# Nanobody mutations at an acidic, aromatic site on a colicin immunity protein

The site on this Pinibacter colicin immunity protein posed a mixed chemical problem. Its helices and loops interspersed carboxylates, which are costly to bury without a polar partner, with aromatic rings that favor close nonpolar packing. All structures and changes in binding described here were computed, and none was checked experimentally.

Target sequence: MLEYFGLIEKRMIINKLKKLLNNALISSREERILIIKEFQHAVWEDDSIEDENINDILTDAAYIFDFYEPNEEWRKEDPSYYGDERLIKEITQALQKLE

Starting nanobody: QVQLVESGGGLVQAGGSLRLSCAASGRTLSDMSVGWFRQAQGKEREFVATIIWRSGTTYYTNSVKGRFTISRDDATNTVYLQMNSLKPEDTAIYYCAAIYIASRSFVYQPEFYDYWGQGTQVTVSS

A model of the two together, with the target as the first chain:
Amino acid sequence: MLEYFGLIEKRMIINKLKKLLNNALISSREERILIIKEFQHAVWEDDSIEDENINDILTDAAYIFDFYEPNEEWRKEDPSYYGDERLIKEITQALQKLE
Amino acid sequence: QVQLVESGGGLVQAGGSLRLSCAASGRTLSDMSVGWFRQAQGKEREFVATIIWRSGTTYYTNSVKGRFTISRDDATNTVYLQMNSLKPEDTAIYYCAAIYIASRSFVYQPEFYDYWGQGTQVTVSS
Repeated sequence: MLEYFGLIEKRMIINKLKKLLNNALISSREERILIIKEFQHAVWEDDSIEDENINDILTDAAYIFDFYEPNEEWRKEDPSYYGDERLIKEITQALQKLE
Repeated sequence: QVQLVESGGGLVQAGGSLRLSCAASGRTLSDMSVGWFRQAQGKEREFVATIIWRSGTTYYTNSVKGRFTISRDDATNTVYLQMNSLKPEDTAIYYCAAIYIASRSFVYQPEFYDYWGQGTQVTVSS
């Protein structure tokens, strides 16, 4: 049944994205950066998630990750950007919302 | 998938102006940063300018500040690079590139960009 296969594909994508976020929490800063880039790329490229609540959680996370700036001097130039401590907090909050 | 097509390159005398265009197709650029890089013969590709689509924030390499202006047109999904007061050292192939990251630390680095145009030649004669 096509609808059943669509549900399996949808859950696999969501599980992949949750796994990326979990891996980012336990990774080094440089690995975390690459994982967050992969997460954002997948969220913005994937049109298959139809659940509005799940999609909003994922896209909100992808949006807020744009404001991660590891360079402290550049954060001083634009205080809307944040560092490592808040990045970890935002990843954790996104995972809690996806439970 | 995003396809990027540059145009507007050519031959110009020092002190002159050119406007480069980067037209995007496949997806809108609303969630991306779009940048211009350049590569002179025998040299590595270097950052020129970027615009973060969502915020309109722009960044420039020091050697082009005050001379080059990056801008966007949401209606045509196009990014422009207005190049004024051109110098022979601006001679290069100019590439348009796009990435989903908005932070300054990442937009300067060509290795983070996922999509690239084919390039357009700019030649500035003395």

Numbering runs sequentially along each chain, without an antibody scheme. Each variant was built on, and compared with, the best design so far, called the working design. All mutations were in the binder.

## 1. D31T and R104Y

Asp31 in CDR1 lay against target Trp44. Arg104 in CDR3 paired with target Glu77, rested on Trp74 and hydrogen-bonded to Glu69 through its backbone. The variant scored far below the starting design and could not be placed reliably. Losing the arginine's charge may have mattered, but the two mutations were not separated.

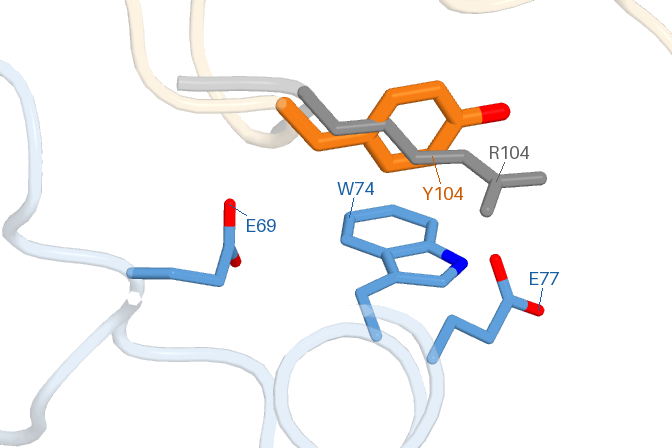
R104Y near target Glu69, Trp74 and Glu77, with the old side chain gray, the new one orange and target residues blue. The close-ups each come from a single predicted structure, whose polar contacts are dashed; the discussion ignores those that don't recur across predictions.

## 2. F112R

Phe112 in CDR3 leaned on target Lys37. Arginine here underperformed in silico, and no dependable binding arrangement emerged. Replacing a nonpolar ring with a positive charge beside lysine was probably unfavorable.

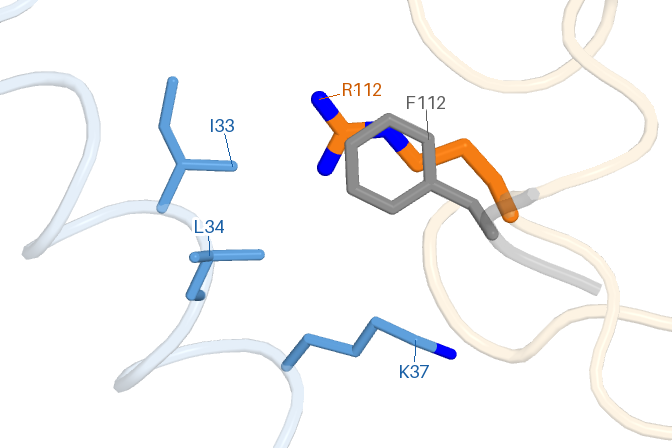
F112R near target Ile33, Leu34 and Lys37.

## 3. I99Y

Ile99 in CDR3 had no persistent target contact. The mutation was expected to reduce affinity. Tyr99 reached target Trp44 and hydrogen-bonded to Glu45, but binder Gln1, Asp31 and Tyr100 each lost a contact on that helix, suggesting that the ring displaced its neighbors.

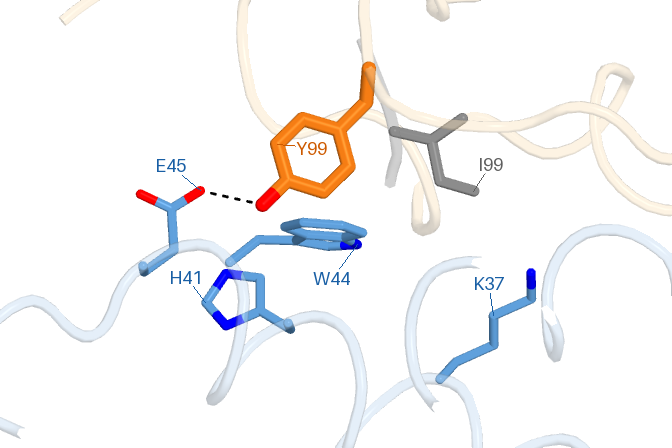
I99Y near target His41, Trp44 and Glu45.

## 4. D114E

Asp114 in CDR3 formed a salt bridge with target Lys37 and touched His41. Glutamate scored far below the working design, and its complex could not be modelled with confidence. Charge was conserved, so the extra length may have fitted poorly in this particular background.

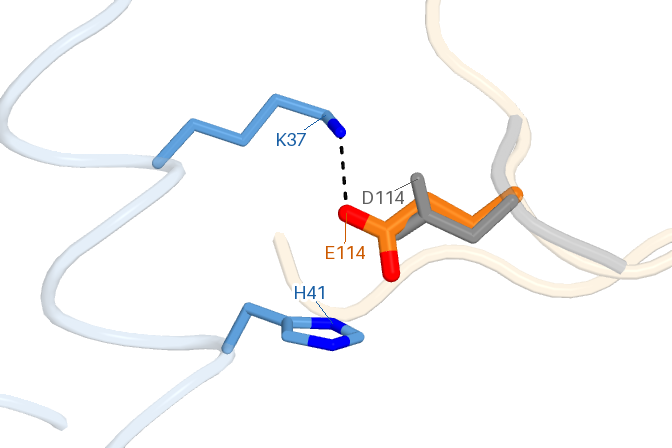
D114E near target Lys37 and His41.

## 5. Y115K

Tyr115, at the end of CDR3, hydrogen-bonded to target Glu45. The lysine variant outperformed the working design by a wide margin in silico and replaced it. Lys115 formed a salt bridge with Glu45, while binder Tyr100, Ile101 and Ala102 gained contacts with target Gln40, Asp66 and Tyr81, respectively. Binder Gln1 and Tyr100 lost their hydrogen bonds to Glu45. The gain may have reflected this resettling as much as the new charge pair.

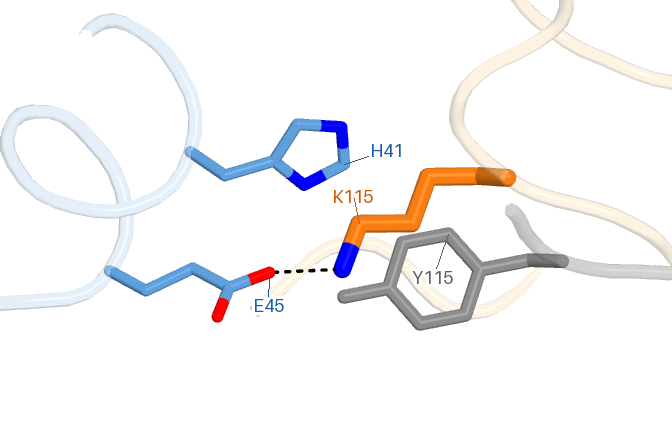
Y115K near target His41 and Glu45.

## 6. D31W and I101M

Asp31 now only grazed target Asp66, while Ile101 in CDR3 sat against target Gln40, Asp66 and Tyr68. Together, the mutations were expected to enhance affinity, and both were carried forward. Trp31 packed against target Trp44, Met101 lay along target Lys37, and binder Arg27 gained a salt bridge to target Glu45. Aromatic packing and methionine's flexibility were both plausible contributors, which this variant could not distinguish.

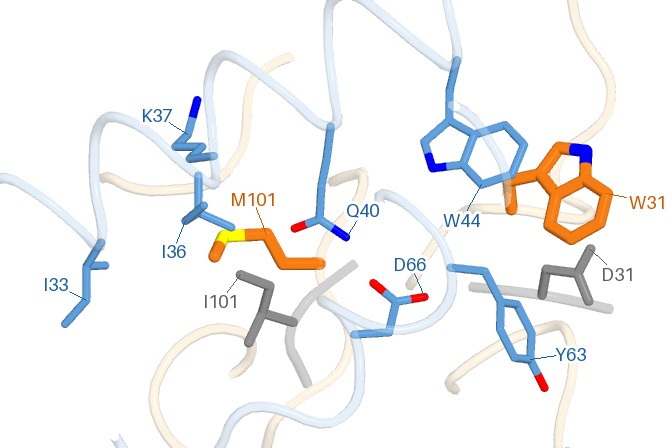
I101M and D31W near target Lys37, Gln40, Trp44 and Asp66.

## 7. D114E

Asp114 still paired with target Lys37 and touched His41 when glutamate was tried again. This time the variant scored level with the working design and was not adopted. Glu114 preserved both contacts and added a hydrogen bond to His41. Tolerance of the longer acid evidently depended on the surrounding sequence.

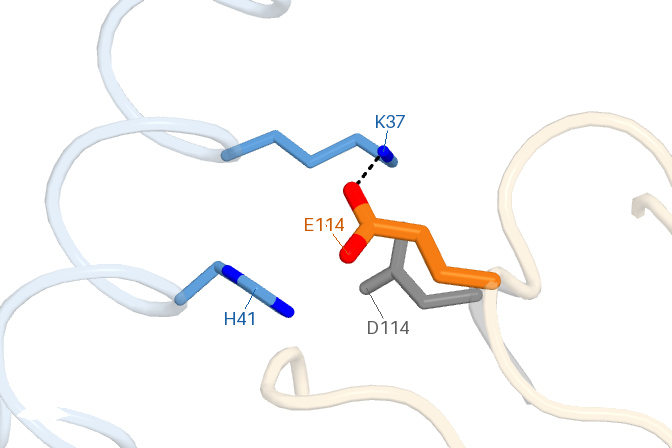
D114E near target Lys37 and His41.

## 8. Y100I

Tyr100 in CDR3 spanned target Gln40, His41, Trp44 and Glu45, with hydrogen bonds to Gln40 and Glu45. Isoleucine was expected to leave affinity about unchanged, and tyrosine stayed. Ile100 gave up Trp44 and Glu45 but engaged target Lys37, while binder Met32 reached target His41. New packing may have offset the losses, which included binder Arg27's hold on Glu45.

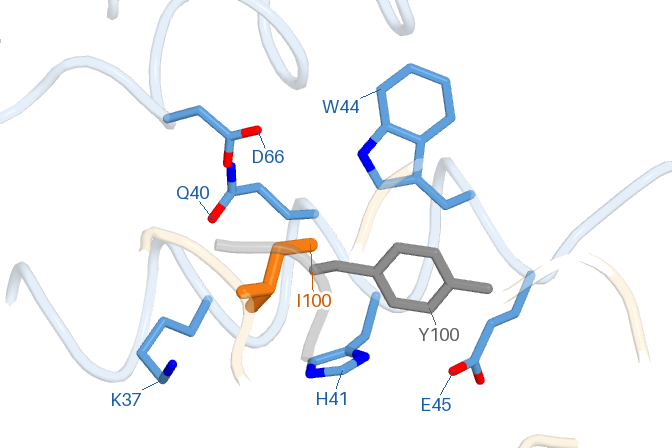
Y100I near target Lys37, Gln40, His41, Trp44 and Glu45.

## 9. M101I

Met101 rested on target Lys37. Restoring isoleucine, with binder Trp31 retained, was expected to reduce affinity sharply. Ile101 still touched Lys37, but binder Arg27 lost its polar bonds to target Glu45, and binder Tyr100 its backbone bond to target Gln40. This isolated a contribution from methionine in this background, perhaps because an unbranched chain let the loop settle better.

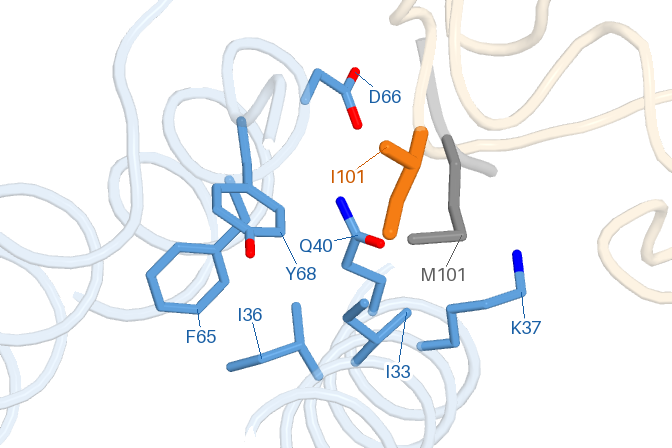
M101I near target Ile36, Lys37, Gln40 and Asp66.

## 10. M101F and F112L

Met101 and Phe112 both contacted target Lys37, and Phe112 also reached Ile33. In silico, the double mutant underperformed badly. Phe101 spread across target Ile33, Ile36, Lys37 and Gln40, whereas Leu112 lost Ile33 and binder Arg27 lost its salt bridge to target Glu45. Broader packing at one position apparently did not compensate, though neither mutation could be blamed alone.

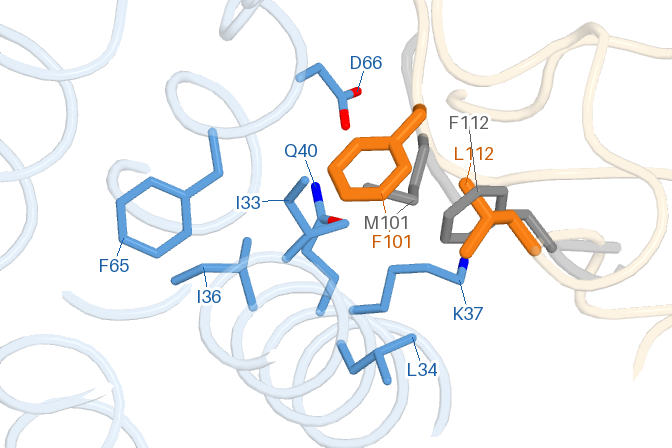
M101F and F112L near target Ile33, Ile36, Lys37 and Gln40.

## 11. S103H and F112L

Ser103 in CDR3 hydrogen-bonded to target Glu69 and the Tyr68 backbone, and touched Tyr81; Phe112 covered target Ile33 and Lys37. This pair scored far below the working design. His103 bonded to the backbone of target Phe65 and Tyr68 but left Glu69 and Tyr81, and Leu112 again missed Ile33. Either change could have loosened the fit.

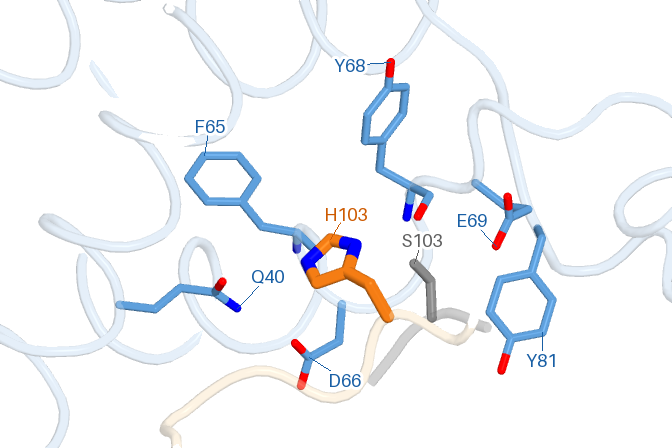
S103H near target Phe65, Tyr68, Glu69 and Tyr81.

## 12. S103G

Ser103, with its hydrogen bonds to target Tyr68 and Glu69, was next mutated alone. A drop in affinity was expected. Gly103 made only glancing contact with the target, suggesting that the small hydroxyl group had helped anchor CDR3.

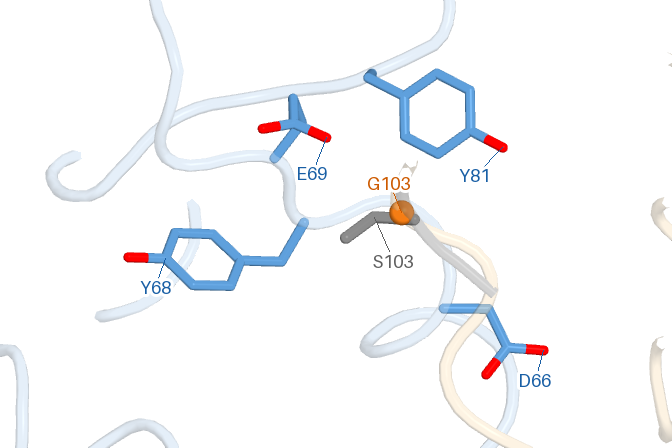
S103G near target Asp66, Tyr68, Glu69 and Tyr81.

## 13. S105G

Ser105 in CDR3 bonded to target Glu69 through both backbone and side chain, and nestled against Pro70 and Trp74. Glycine underperformed markedly in silico. Only the backbone bond survived, so the likely costs were a lost carboxylate partner, poorer packing and a more flexible loop.

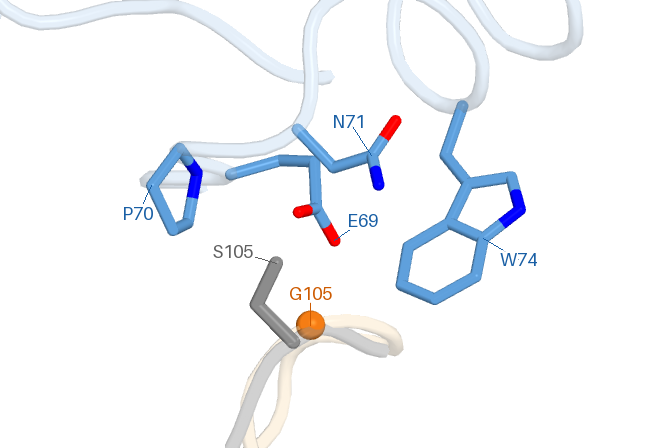
S105G near target Glu69, Pro70 and Trp74.

## 14. I52Q and F112Q

Ile52 in CDR2 brushed target Tyr81, and Phe112 lay over target Ile33 and Lys37. The variant scored below the working design. Gln52 hydrogen-bonded to Tyr81, but Gln112 made only a backbone bond to Lys37, and binder Arg27 and Arg54 lost salt bridges. These losses may have outweighed the new bonds, although the mutations were not tested singly.

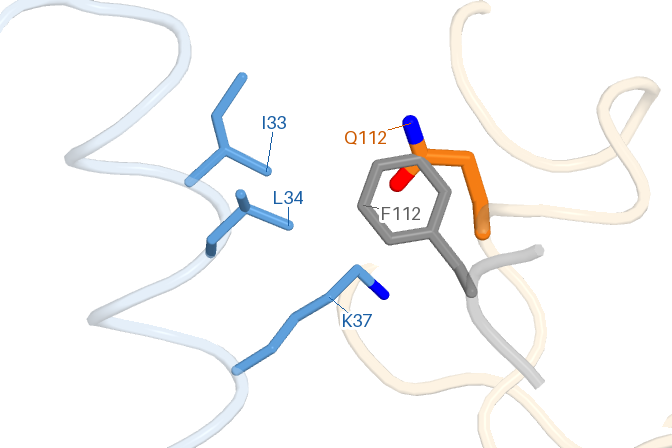
F112Q near target Ile33, Leu34 and Lys37.

## 15. A102V

Ala102 in CDR3 touched target Asp66 and bonded to Tyr81 through its backbone. A large loss of affinity was expected with valine. Val102 still met Asp66 but lacked the Tyr81 bond, and target Glu45 exchanged binder Arg27 for Lys115 as its partner. The branched side chain may have shifted the binder in a tight space.

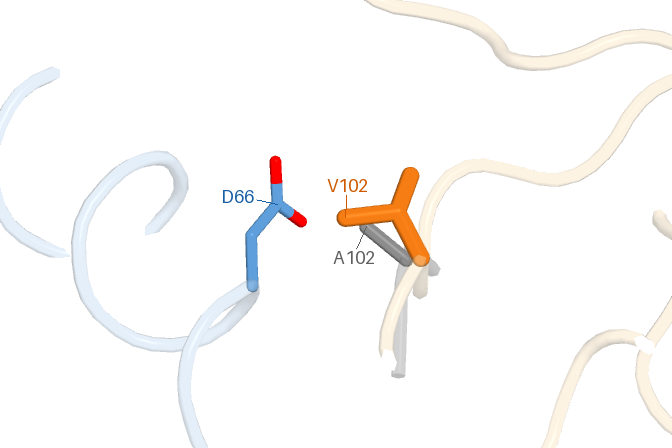
A102V near target Asp66.

## 16. S103K

Ser103 sat among target Tyr68, Glu69 and Tyr81. With lysine there, the variant scored far below the working design. Lys103 bonded to the backbone of target Asp66 and Tyr68, yet formed no salt bridge and lost the Glu69 hydrogen bond. Binder Arg27 also lost its salt bridges. The position seemed to suit a compact donor better than a long cation.

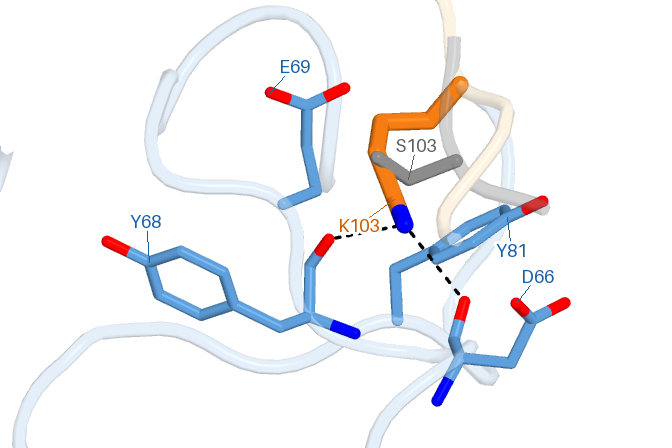
S103K near target Asp66, Tyr68, Glu69 and Tyr81.

## 17. R54P and M101S

Arg54 in CDR2 lay against target Tyr63 and paired with Asp66, while Met101 contacted target Lys37. The combination underperformed in silico. Pro54 touched target Phe67 but could form no salt bridge, and Ser101 scarcely reached the target. Lost charge pairing, lost packing or both could have been responsible.

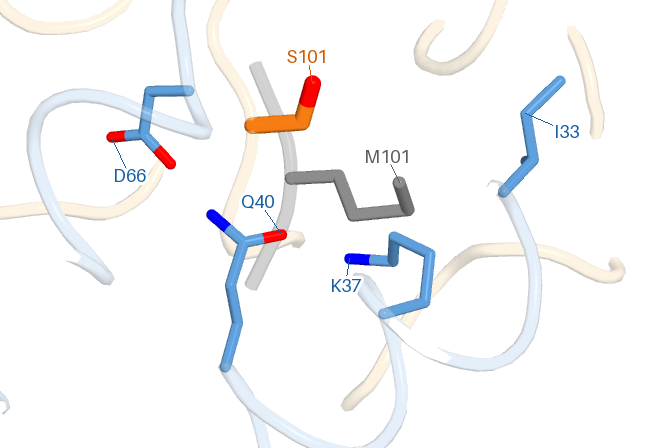
M101S near target Ile33, Lys37, Gln40 and Asp66.

## 18. K115Y

In the working design, Lys115 no longer held a stable target contact. Returning to tyrosine was expected to enhance affinity, and the mutation was kept. Tyr115 packed against target His41 and hydrogen-bonded to both His41 and Glu45. With binder Arg27 now pairing with Glu45, lysine's earlier advantage had plausibly become redundant.

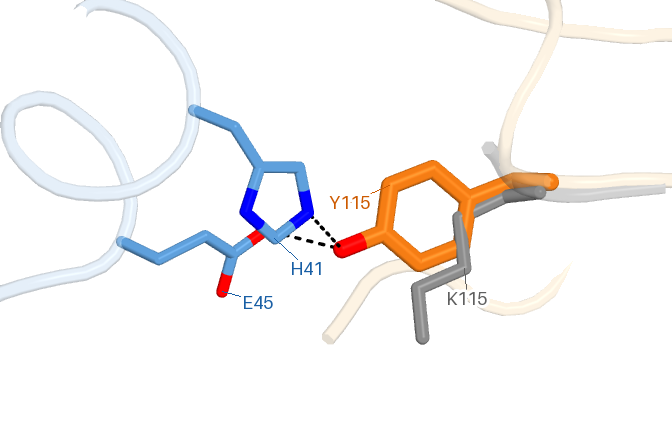
K115Y near target His41 and Glu45.

## 19. R27Y and Y100F

Arg27 in CDR1 formed salt bridges with target Glu45 and Asp47 and bonded to the Trp44 and Glu45 backbone. Tyr100 packed along the same helix and also bonded to Glu45. The variant scored far below the working design. Tyr27 merely touched Trp44, and Phe100 kept most of its packing but lost Glu45, as did binder Gln1. Stripping that carboxylate of several partners was the likely cost, though the mutations' shares were unresolved.

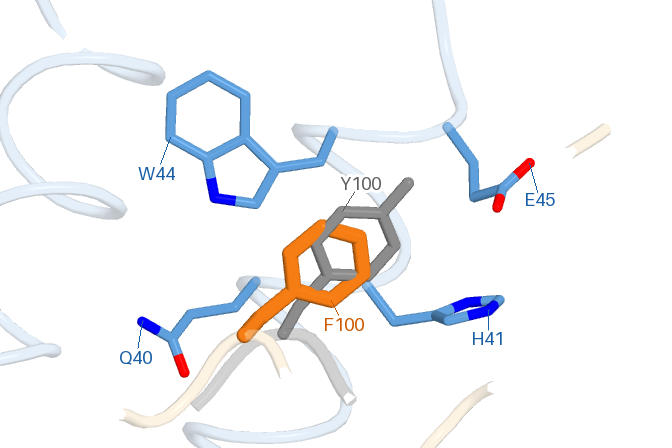
Y100F near target Gln40, His41, Trp44 and Glu45.

## The final design and what the predictions favored

Variant 18 was the best overall. It differed from the start only by D31W and I101M, scored far above it and had a confidently predicted interface.

Final sequence: QVQLVESGGGLVQAGGSLRLSCAASGRTLSWMSVGWFRQAQGKEREFVATIIWRSGTTYYTNSVKGRFTISRDDATNTVYLQMNSLKPEDTAIYYCAAIYMASRSFVYQPEFYDYWGQGTQVTVSS

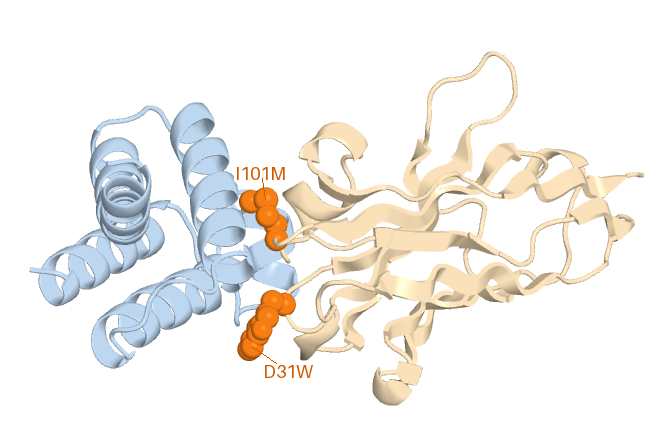
The final complex, with the target pale blue, the binder pale orange and side chains that differ from the start as orange spheres.

The predictions favored a compact CDR3 segment against the target's Asp66–Glu69 stretch: alanine at binder position 102 and small hydroxyl side chains at 103 and 105. Binder Arg104 and Phe106 extended this patch to target Trp74, Glu77 and Pro70, although neither was tested alone. Around target Lys37, the preferred binder residues were flexible Met101, aromatic Phe112 and an acid at 114, where aspartate was the safer choice.

Near target Trp44 and Glu45, the best model combined binder Trp31 for packing, Arg27 for charge pairing and Tyr115 for hydrogen bonding, the last preference depending on background. Position 100 accepted tyrosine or isoleucine. The predictions argued against added bulk at 99, 102 or 103, glycine at either serine, branching at 101 alongside Trp31, and positive charge at 112. New local contacts often failed to help when established polar bonds were lost elsewhere.